Antibody variants against an alphaproteobacterial RNA-binding S4 domain-containing protein

The target, an RNA-binding S4 domain-containing protein: MRRPEESPPERLRIDVWLWRARVARTRALAVGLVQSGHVRVNGQRVRAPGHGLKRGDVLTIALSAAVRVLRVAEFGERRGPAAEAQALFEELGDGDGRLA

The starting antibody Fv, numbered sequentially along each chain: VH: EVQLVQSGAEVKKPGASVKVSCKASGYTFTDYLMHWVRQAPGQGLEWIGYIIILFDVPTYARKFQGRVTMTADTSTSTVYMELSSLRSEDTAVYYCARSSEKDLSLFEYWGQGTLVTVSS VL: DVQVTQSPSSLSASVGDRVTITCRSSQSLINYDGKNALSWYLHKPGKAPQLLIYEASTRESGVPDRFSGSGSGTDFTLTISSLQPEDFATYYCQQYYDYTTTFGQGTKVEIK

Here is the predicted structure of the unmutated complex.
Amino acid sequence: MRRPEESPPERLRIDVWLWRARVARTRALAVGLVQSGHVRVNGQRVRAPGHGLKRGDVLTIALSAAVRVLRVAEFGERRGPAAEAQALFEELGDGDGRLA
Amino acid sequence: EVQLVQSGAEVKKPGASVKVSCKASGYTFTDYLMHWVRQAPGQGLEWIGYIIILFDVPTYARKFQGRVTMTADTSTSTVYMELSSLRSEDTAVYYCARSSEKDLSLFEYWGQGTLVTVSS
Amino acid sequence: DVQVTQSPSSLSASVGDRVTITCRSSQSLINYDGKNALSWYLHKPGKAPQLLIYEASTRESGVPDRFSGSGSGTDFTLTISSLQPEDFATYYCQQYYDYTTTFGQGTKVEIK
Repeated sequence: MRRPEESPPERLRIDVWLWRARVARTRALAVGLVQSGHVRVNGQRVRAPGHGLKRGDVLTIALSAAVRVLRVAEFGERRGPAAEAQALFEELGDGDGRLA
Repeated sequence: EVQLVQSGAEVKKPGASVKVSCKASGYTFTDYLMHWVRQAPGQGLEWIGYIIILFDVPTYARKFQGRVTMTADTSTSTVYMELSSLRSEDTAVYYCARSSEKDLSLFEYWGQGTLVTVSS
Repeated sequence: DVQVTQSPSSLSASVGDRVTITCRSSQSLINYDGKNALSWYLHKPGKAPQLLIYEASTRESGVPDRFSGSGSGTDFTLTISSLQPEDFATYYCQQYYDYTTTFGQGTKVEIK
């Protein structure tokens, strides 16, 4: 598990997190998911791509063929390979698991 | 290579509209935002807005709300910016600019510019 | 809307001079990740603007070391340590805090 060495950030922008977690292939697509109303945080719809996520937040993400429910576990430092991205969240319930 | 090729210069009268096109190539068109920025003669850069191409969702600077419309045609990889109710102060070079992977409002690739002249 | 104001509006300088341009934002530009959403561009007539600095102090690839950025929150500075002939241009700061970006009014650096 990768950790920041000293003072990990307390919040991360939702658009960046969606991209690092590989929910969205690009940052532009992450912004689009948020601004078009496809994402809820702890049950509340969020349209601001700069919304600050906290560890433990629960995201509901409406994709074209599926709905994913993810708990934010970590923020990471970059968009890494798939295994690194999967460490950023816990998949809740019976989401279909398809990723971009 | 990434290229953004804009439509040619326009001359318009006050009260008219202008529609400038920006044709993109060399990358996946729908993966990025397209921004528009203008520069009036002797003036600084002024951001107009962007469009999220995949979702066809624009965001406009407050100054331009109500007068600007941005659209995208994915079949031709072309973005359009239409500015209505033109005034002489809308005379400017209009640029399209593609978002960067570093940040969506950082502009690494620009079109060549389109001069729009508004005169009586 | 977030506004940014540059100072000075113009300056005259000679090759080799140290040049300092300031940019002040109407609100803090520190994002949730702790990075400043402030960039600097160089613009010459007839050419598209060129990104020099982003995140207040990070040089874009290919930008010479004589360009440096500093500051945080609301107050930012672009420094050119030793002005070269190709550096005579207009410089803009840009805030990109929440994608609804704005540019400063520009600083024209002219040959003395």

Every structure and binding outcome here comes from computation rather than experiment.

Variant 1. Mutating heavy-chain aspartate 31 to serine weakens predicted binding relative to the starting design. In CDR-H1, Asp31 forms a salt bridge with target Arg25 and rests against Thr26. Serine is shorter and uncharged, but the variant has no reliably modelled complex, so the cause of the decline is uncertain.

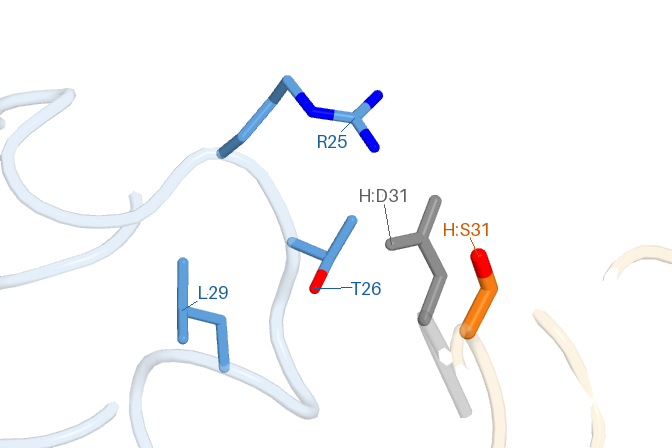
Heavy-chain aspartate 31 (gray) to serine (orange), with target Arg25, Thr26 and Leu29 in blue. Here and below, any dashes link polar atoms that lie close in one sampled model; only those that persist from model to model count as bonds in the text.

Variant 2. Heavy-chain leucine 33 to lysine scores below the starting design, which remains the current lead. Leu33, also in CDR-H1, lies against target Ala28. With lysine, the binding geometry becomes uncertain. A long, charged side chain probably fits poorly against the small, nonpolar alanine.

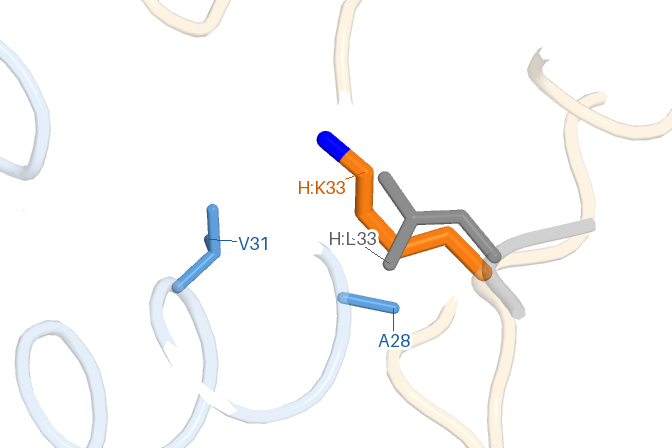
Heavy-chain leucine 33 to lysine, overlaid on the earlier complex beside target Ala28 and Val31.

Variant 3. With heavy-chain aspartate 103 to glutamate, predicted affinity increases, and this becomes the current lead. Either CDR-H3 residue only grazes target Arg27, so direct contact does not explain the gain. Nearby, heavy-chain Glu101 gains contact with target Thr26 and a backbone-to-backbone hydrogen bond with Arg27, while heavy-chain Lys102 meets target Trp19. These may outweigh two losses: heavy-chain Asp31 no longer packs against target Thr26, and heavy-chain Tyr50 loses its hydrogen bond to target Gln35.

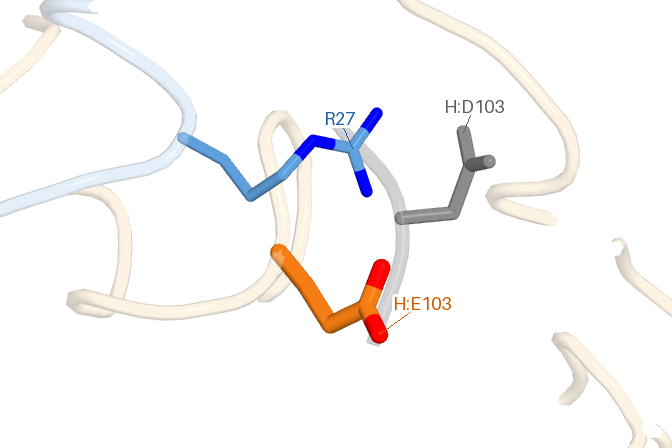
Heavy-chain aspartate 103 to glutamate, beside target Arg27.

Variant 4. Light-chain tyrosine 32 to glutamine is computed to be strongly unfavorable. In the current lead, this CDR-L1 tyrosine leans on target Val16 and hydrogen-bonds to Arg27. The variant yields no dependable placement on the target. Glutamine can also form hydrogen bonds, which suggests that the ring's reach and broad surface matter.

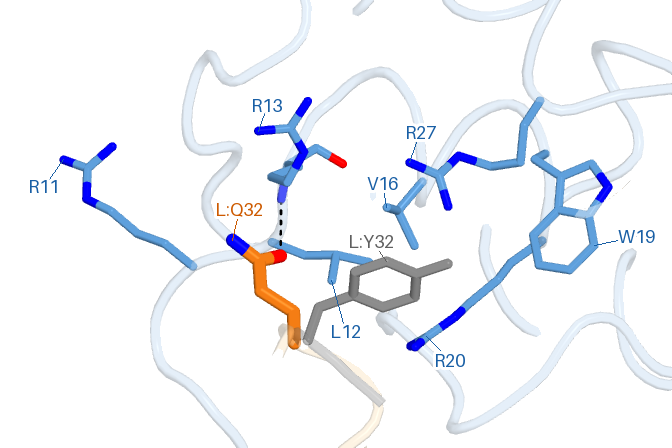
Light-chain tyrosine 32 to glutamine, with target residues including Leu12, Arg13, Val16 and Arg27.

Variant 5. Heavy-chain leucine 33 to tyrosine scores far below the current lead. Leucine contacts target Ala28, whereas the tyrosine complex is too uncertain for contacts to be assigned. A bulky, rigid ring plausibly crowds the target helix that carries Ala28.

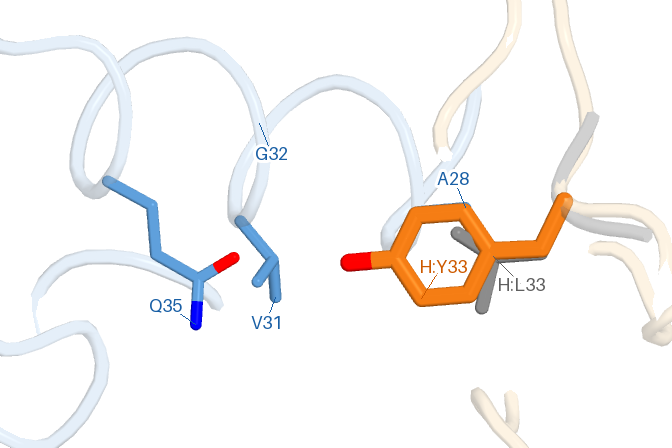
Heavy-chain leucine 33 to tyrosine, near target Ala28, Val31, Gly32 and Gln35.

Variant 6. Heavy-chain leucine 33 to phenylalanine, heavy-chain serine 99 to leucine and light-chain isoleucine 30 to leucine together make predicted binding much weaker. In the current lead, heavy-chain Leu33 sits against target Ala28 and heavy-chain Ser99 brushes it, while light-chain Ile30 has no consistent target contact. No trustworthy complex emerges for the variant. Enlarging two side chains near the same alanine may overfill the space, though no single mutation can be blamed.

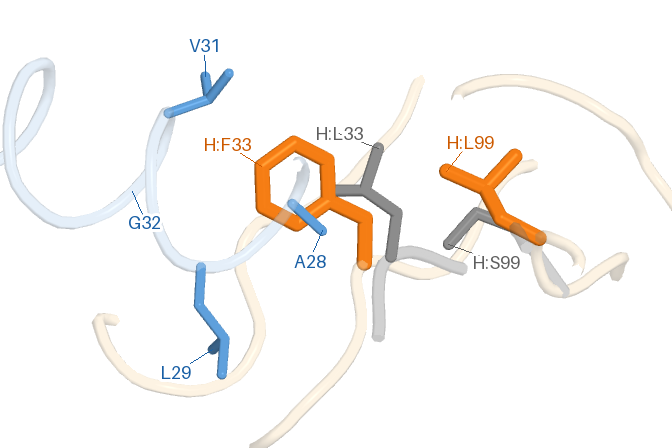
Heavy-chain leucine 33 to phenylalanine and serine 99 to leucine, overlaid on the earlier complex near target Ala28, Leu29, Val31 and Gly32.

Variant 7. Changing heavy-chain phenylalanine 55 to histidine sharply decreases predicted affinity. From CDR-H2, Phe55 covers target Gly32, Leu33, Ser36 and His38; the histidine variant cannot be placed with confidence. Glycine leaves an open patch on a helix, and a hydrophobic phenyl ring probably covers it better than a smaller, more polar imidazole.

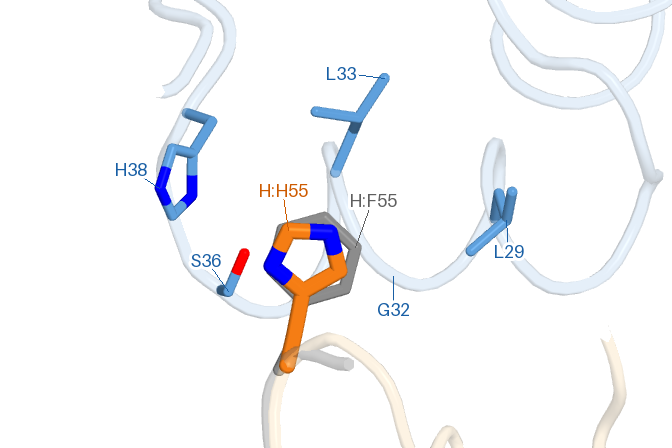
Heavy-chain phenylalanine 55 to histidine, overlaid on the earlier complex with target Leu29, Gly32, Leu33, Ser36 and His38.

Variant 8. Combining heavy-chain proline 58 to glutamine, heavy-chain lysine 102 to aspartate and light-chain tyrosine 97 to leucine is computed to be strongly favorable, and all three are carried forward. Heavy-chain Asp102 keeps lysine's contact with target Trp19 and adds a backbone hydrogen bond to Arg27. Heavy-chain position 58 has no regular target contact before or after, and light-chain Leu97 newly skims target Arg13. Elsewhere, heavy-chain Phe55 and Val57 gain contacts with target Leu29 and Gln35, respectively, and light-chain Asp33 forms a salt bridge with target Arg20. Heavy-chain Glu101 loses the contacts it gained in variant 3. Replacing a positive charge with a negative one may suit this arginine-rich surface, but the three contributions cannot be separated.

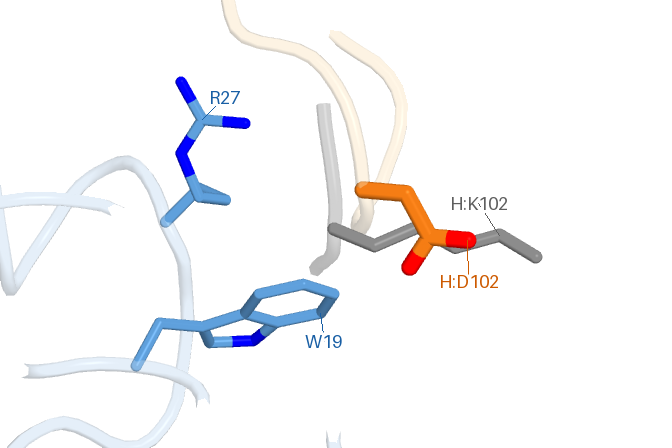
Heavy-chain lysine 102 to aspartate, with target Trp19 and Arg27.

Variant 9. Heavy-chain aspartate 31 to asparagine leaves predicted affinity about the same and is not adopted. The salt bridge to target Arg25 disappears, while a backbone hydrogen bond to Thr26 persists. The charge appears to contribute little in the current lead.

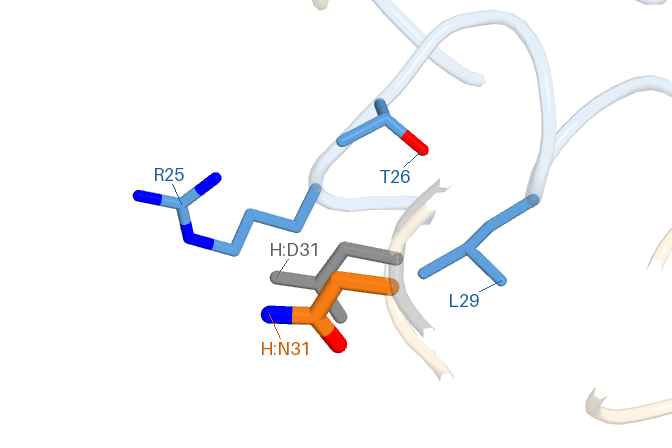
Heavy-chain aspartate 31 to asparagine, beside target Arg25, Thr26 and Leu29.

Variant 10. With heavy-chain threonine 30 to tyrosine, heavy-chain valine 57 to tyrosine and light-chain tyrosine 32 to asparagine, predicted binding is much weaker. The heavy-chain positions keep their partners: 30 just reaches target Leu29, and 57 rests on target Gln35 and Ser36. Light-chain Asn32 still meets target Leu12 and Arg13 but loses the Val16 contact and the Arg27 hydrogen bond. Heavy-chain Asp102 also loses its bond to target Arg27, although heavy-chain Glu101 gains a salt bridge with target Arg25. Variant 4 makes the missing light-chain ring a likely contributor, without clearing the other mutations.

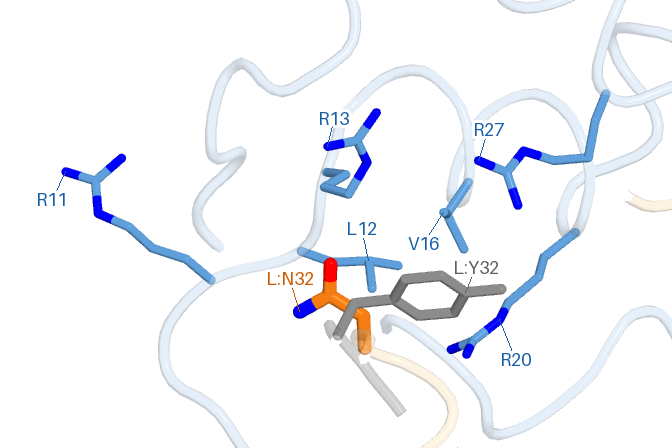
Light-chain tyrosine 32 to asparagine, with target residues including Leu12, Arg13, Val16 and Arg27.

Variant 11. The heavy-chain combination of aspartate 31 to threonine, isoleucine 52 to methionine and leucine 104 to tryptophan scores far below the current lead. Beforehand, Asp31 bonds with target Arg25 and Thr26, Ile52 contacts target Val31 and Gly32, and Leu104 lies against target Arg27, Ala28 and Val31. Afterward, the binding arrangement is unresolved. Longer or bulkier side chains may disrupt the fit around target Val31, but the individual effects are unknown.

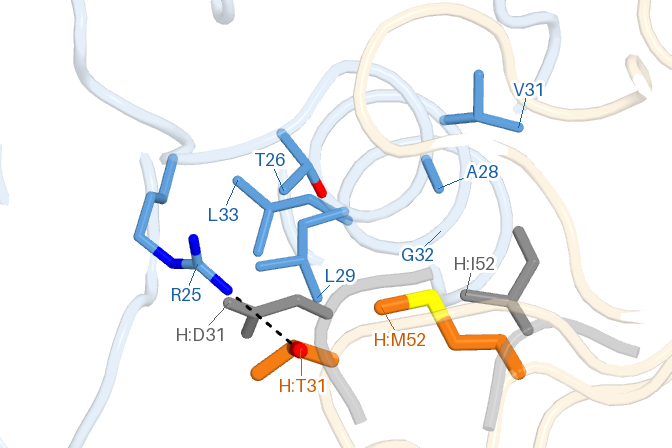
Heavy-chain isoleucine 52 to methionine and aspartate 31 to threonine, with target residues including Arg25, Thr26, Val31 and Gly32.

Variant 12. Heavy-chain glutamine 58 to lysine scores roughly level with the current lead, so glutamine stays. Neither residue consistently touches the target, which may explain the tolerance. Heavy-chain Glu101 regains its backbone hydrogen bond with target Arg27, without evident benefit.

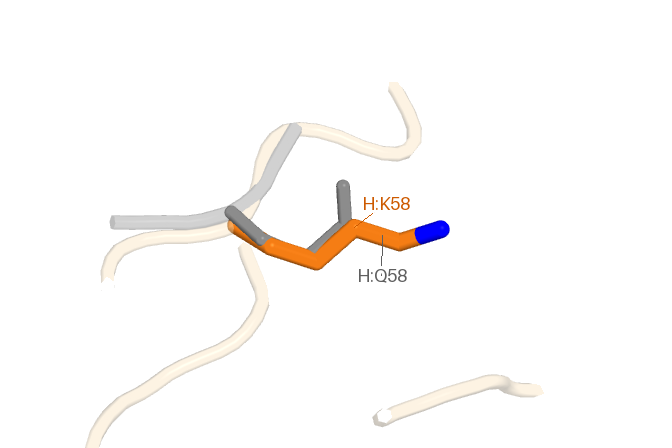
Heavy-chain glutamine 58 to lysine, with no target residue close enough to show.

Variant 13. Reverting heavy-chain glutamate 103 to aspartate decreases predicted affinity, so glutamate is retained. Both make only glancing contact with target Arg27, but neighboring heavy-chain Asp102 now loses its backbone hydrogen bond to that arginine. As in variant 3, the charge is unchanged, so the longer side chain may help by influencing how the loop sits.

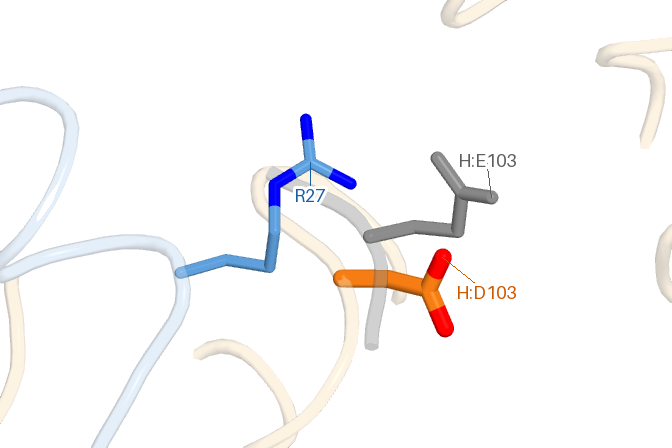
Heavy-chain glutamate 103 to aspartate, beside target Arg27.

Variant 14. Heavy-chain leucine 33 to alanine makes predicted binding much stronger, and this becomes the current lead. Alanine only brushes target Ala28, where leucine pressed against it. However, heavy-chain Asp31, Tyr32 and Ile52 gain contacts with target Leu29, Thr26 and Ala28, respectively, while heavy-chain Leu104 loses its packing against target Arg27. Given the results with lysine and tyrosine, a small residue here probably lets its neighbors settle against the helix.

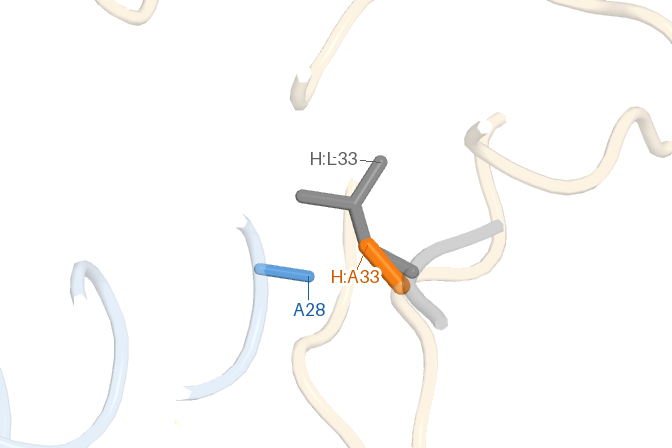
Heavy-chain leucine 33 to alanine, facing target Ala28.

Variant 15. Heavy-chain aspartate 31 to glycine is computed to be about neutral and is not kept. The backbone hydrogen bond to target Thr26 survives, while the Arg25 salt bridge and Leu29 contact vanish. Light-chain Tyr32 also trades its contacts with target Val16 and Arg27 for one with Arg11. The Asp31 side chain again seems dispensable, leaving serine's decline in the starting design unexplained.

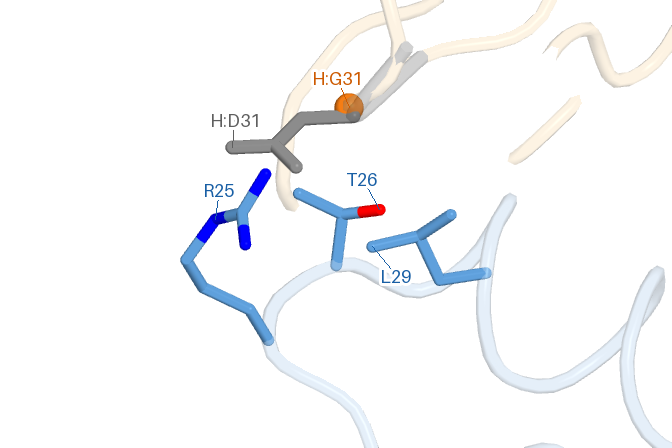
Heavy-chain aspartate 31 to glycine, near target Arg25, Thr26 and Leu29.

The best design overall is variant 14, which scores far above the start and has a confidently predicted interface. It carries heavy-chain Ala33, Gln58, Asp102 and Glu103, plus light-chain Leu97.

Its sequence: VH: EVQLVQSGAEVKKPGASVKVSCKASGYTFTDYAMHWVRQAPGQGLEWIGYIIILFDVQTYARKFQGRVTMTADTSTSTVYMELSSLRSEDTAVYYCARSSEDELSLFEYWGQGTLVTVSS VL: DVQVTQSPSSLSASVGDRVTITCRSSQSLINYDGKNALSWYLHKPGKAPQLLIYEASTRESGVPDRFSGSGSGTDFTLTISSLQPEDFATYYCQQYLDYTTTFGQGTKVEIK

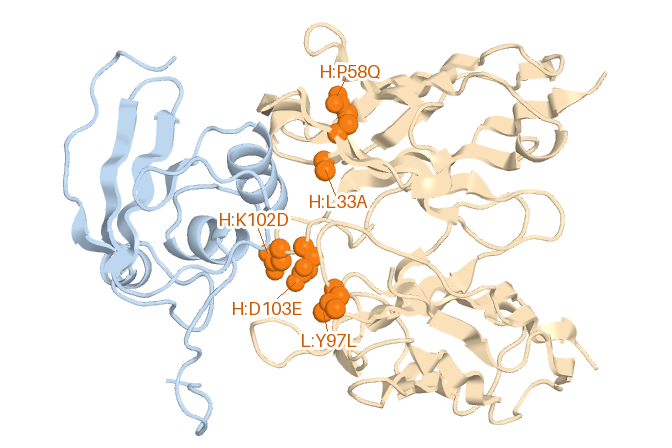
The final complex, with the target pale blue, the antibody pale orange and side chains that differ from the start as orange spheres.

Against this target, the predictions favor a close hydrophobic fit along the helix from Ala28 to Ser36, supplied by heavy-chain Ile52, Leu54, Phe55, Val57 and Leu104. Of these, only Phe55 is tested alone, and it is strongly preferred to histidine. Heavy-chain position 33 does best when small, with alanine ahead of leucine, and lysine and tyrosine behind it.

Around target Arg27, the predictions favor an acidic CDR-H3. Heavy-chain Glu101 and Asp102 make backbone hydrogen bonds to it, and Glu103, preferred to aspartate, forms a salt bridge with it in the final model. Light-chain position 32 favors tyrosine over glutamine, lying against target Leu12, Arg13 and Val16. Untested supporting contacts include hydrogen bonds from heavy-chain Tyr50 and Thr59 to target Gln35, and a salt bridge from light-chain Asp98 to target Arg13.

In the later leads, heavy-chain position 31 tolerates asparagine or glycine, and position 58 tolerates lysine. The predictions argue chiefly against adding bulk near target Ala28 and Val31, and against replacing heavy-chain Phe55 or light-chain Tyr32 with smaller, more polar residues.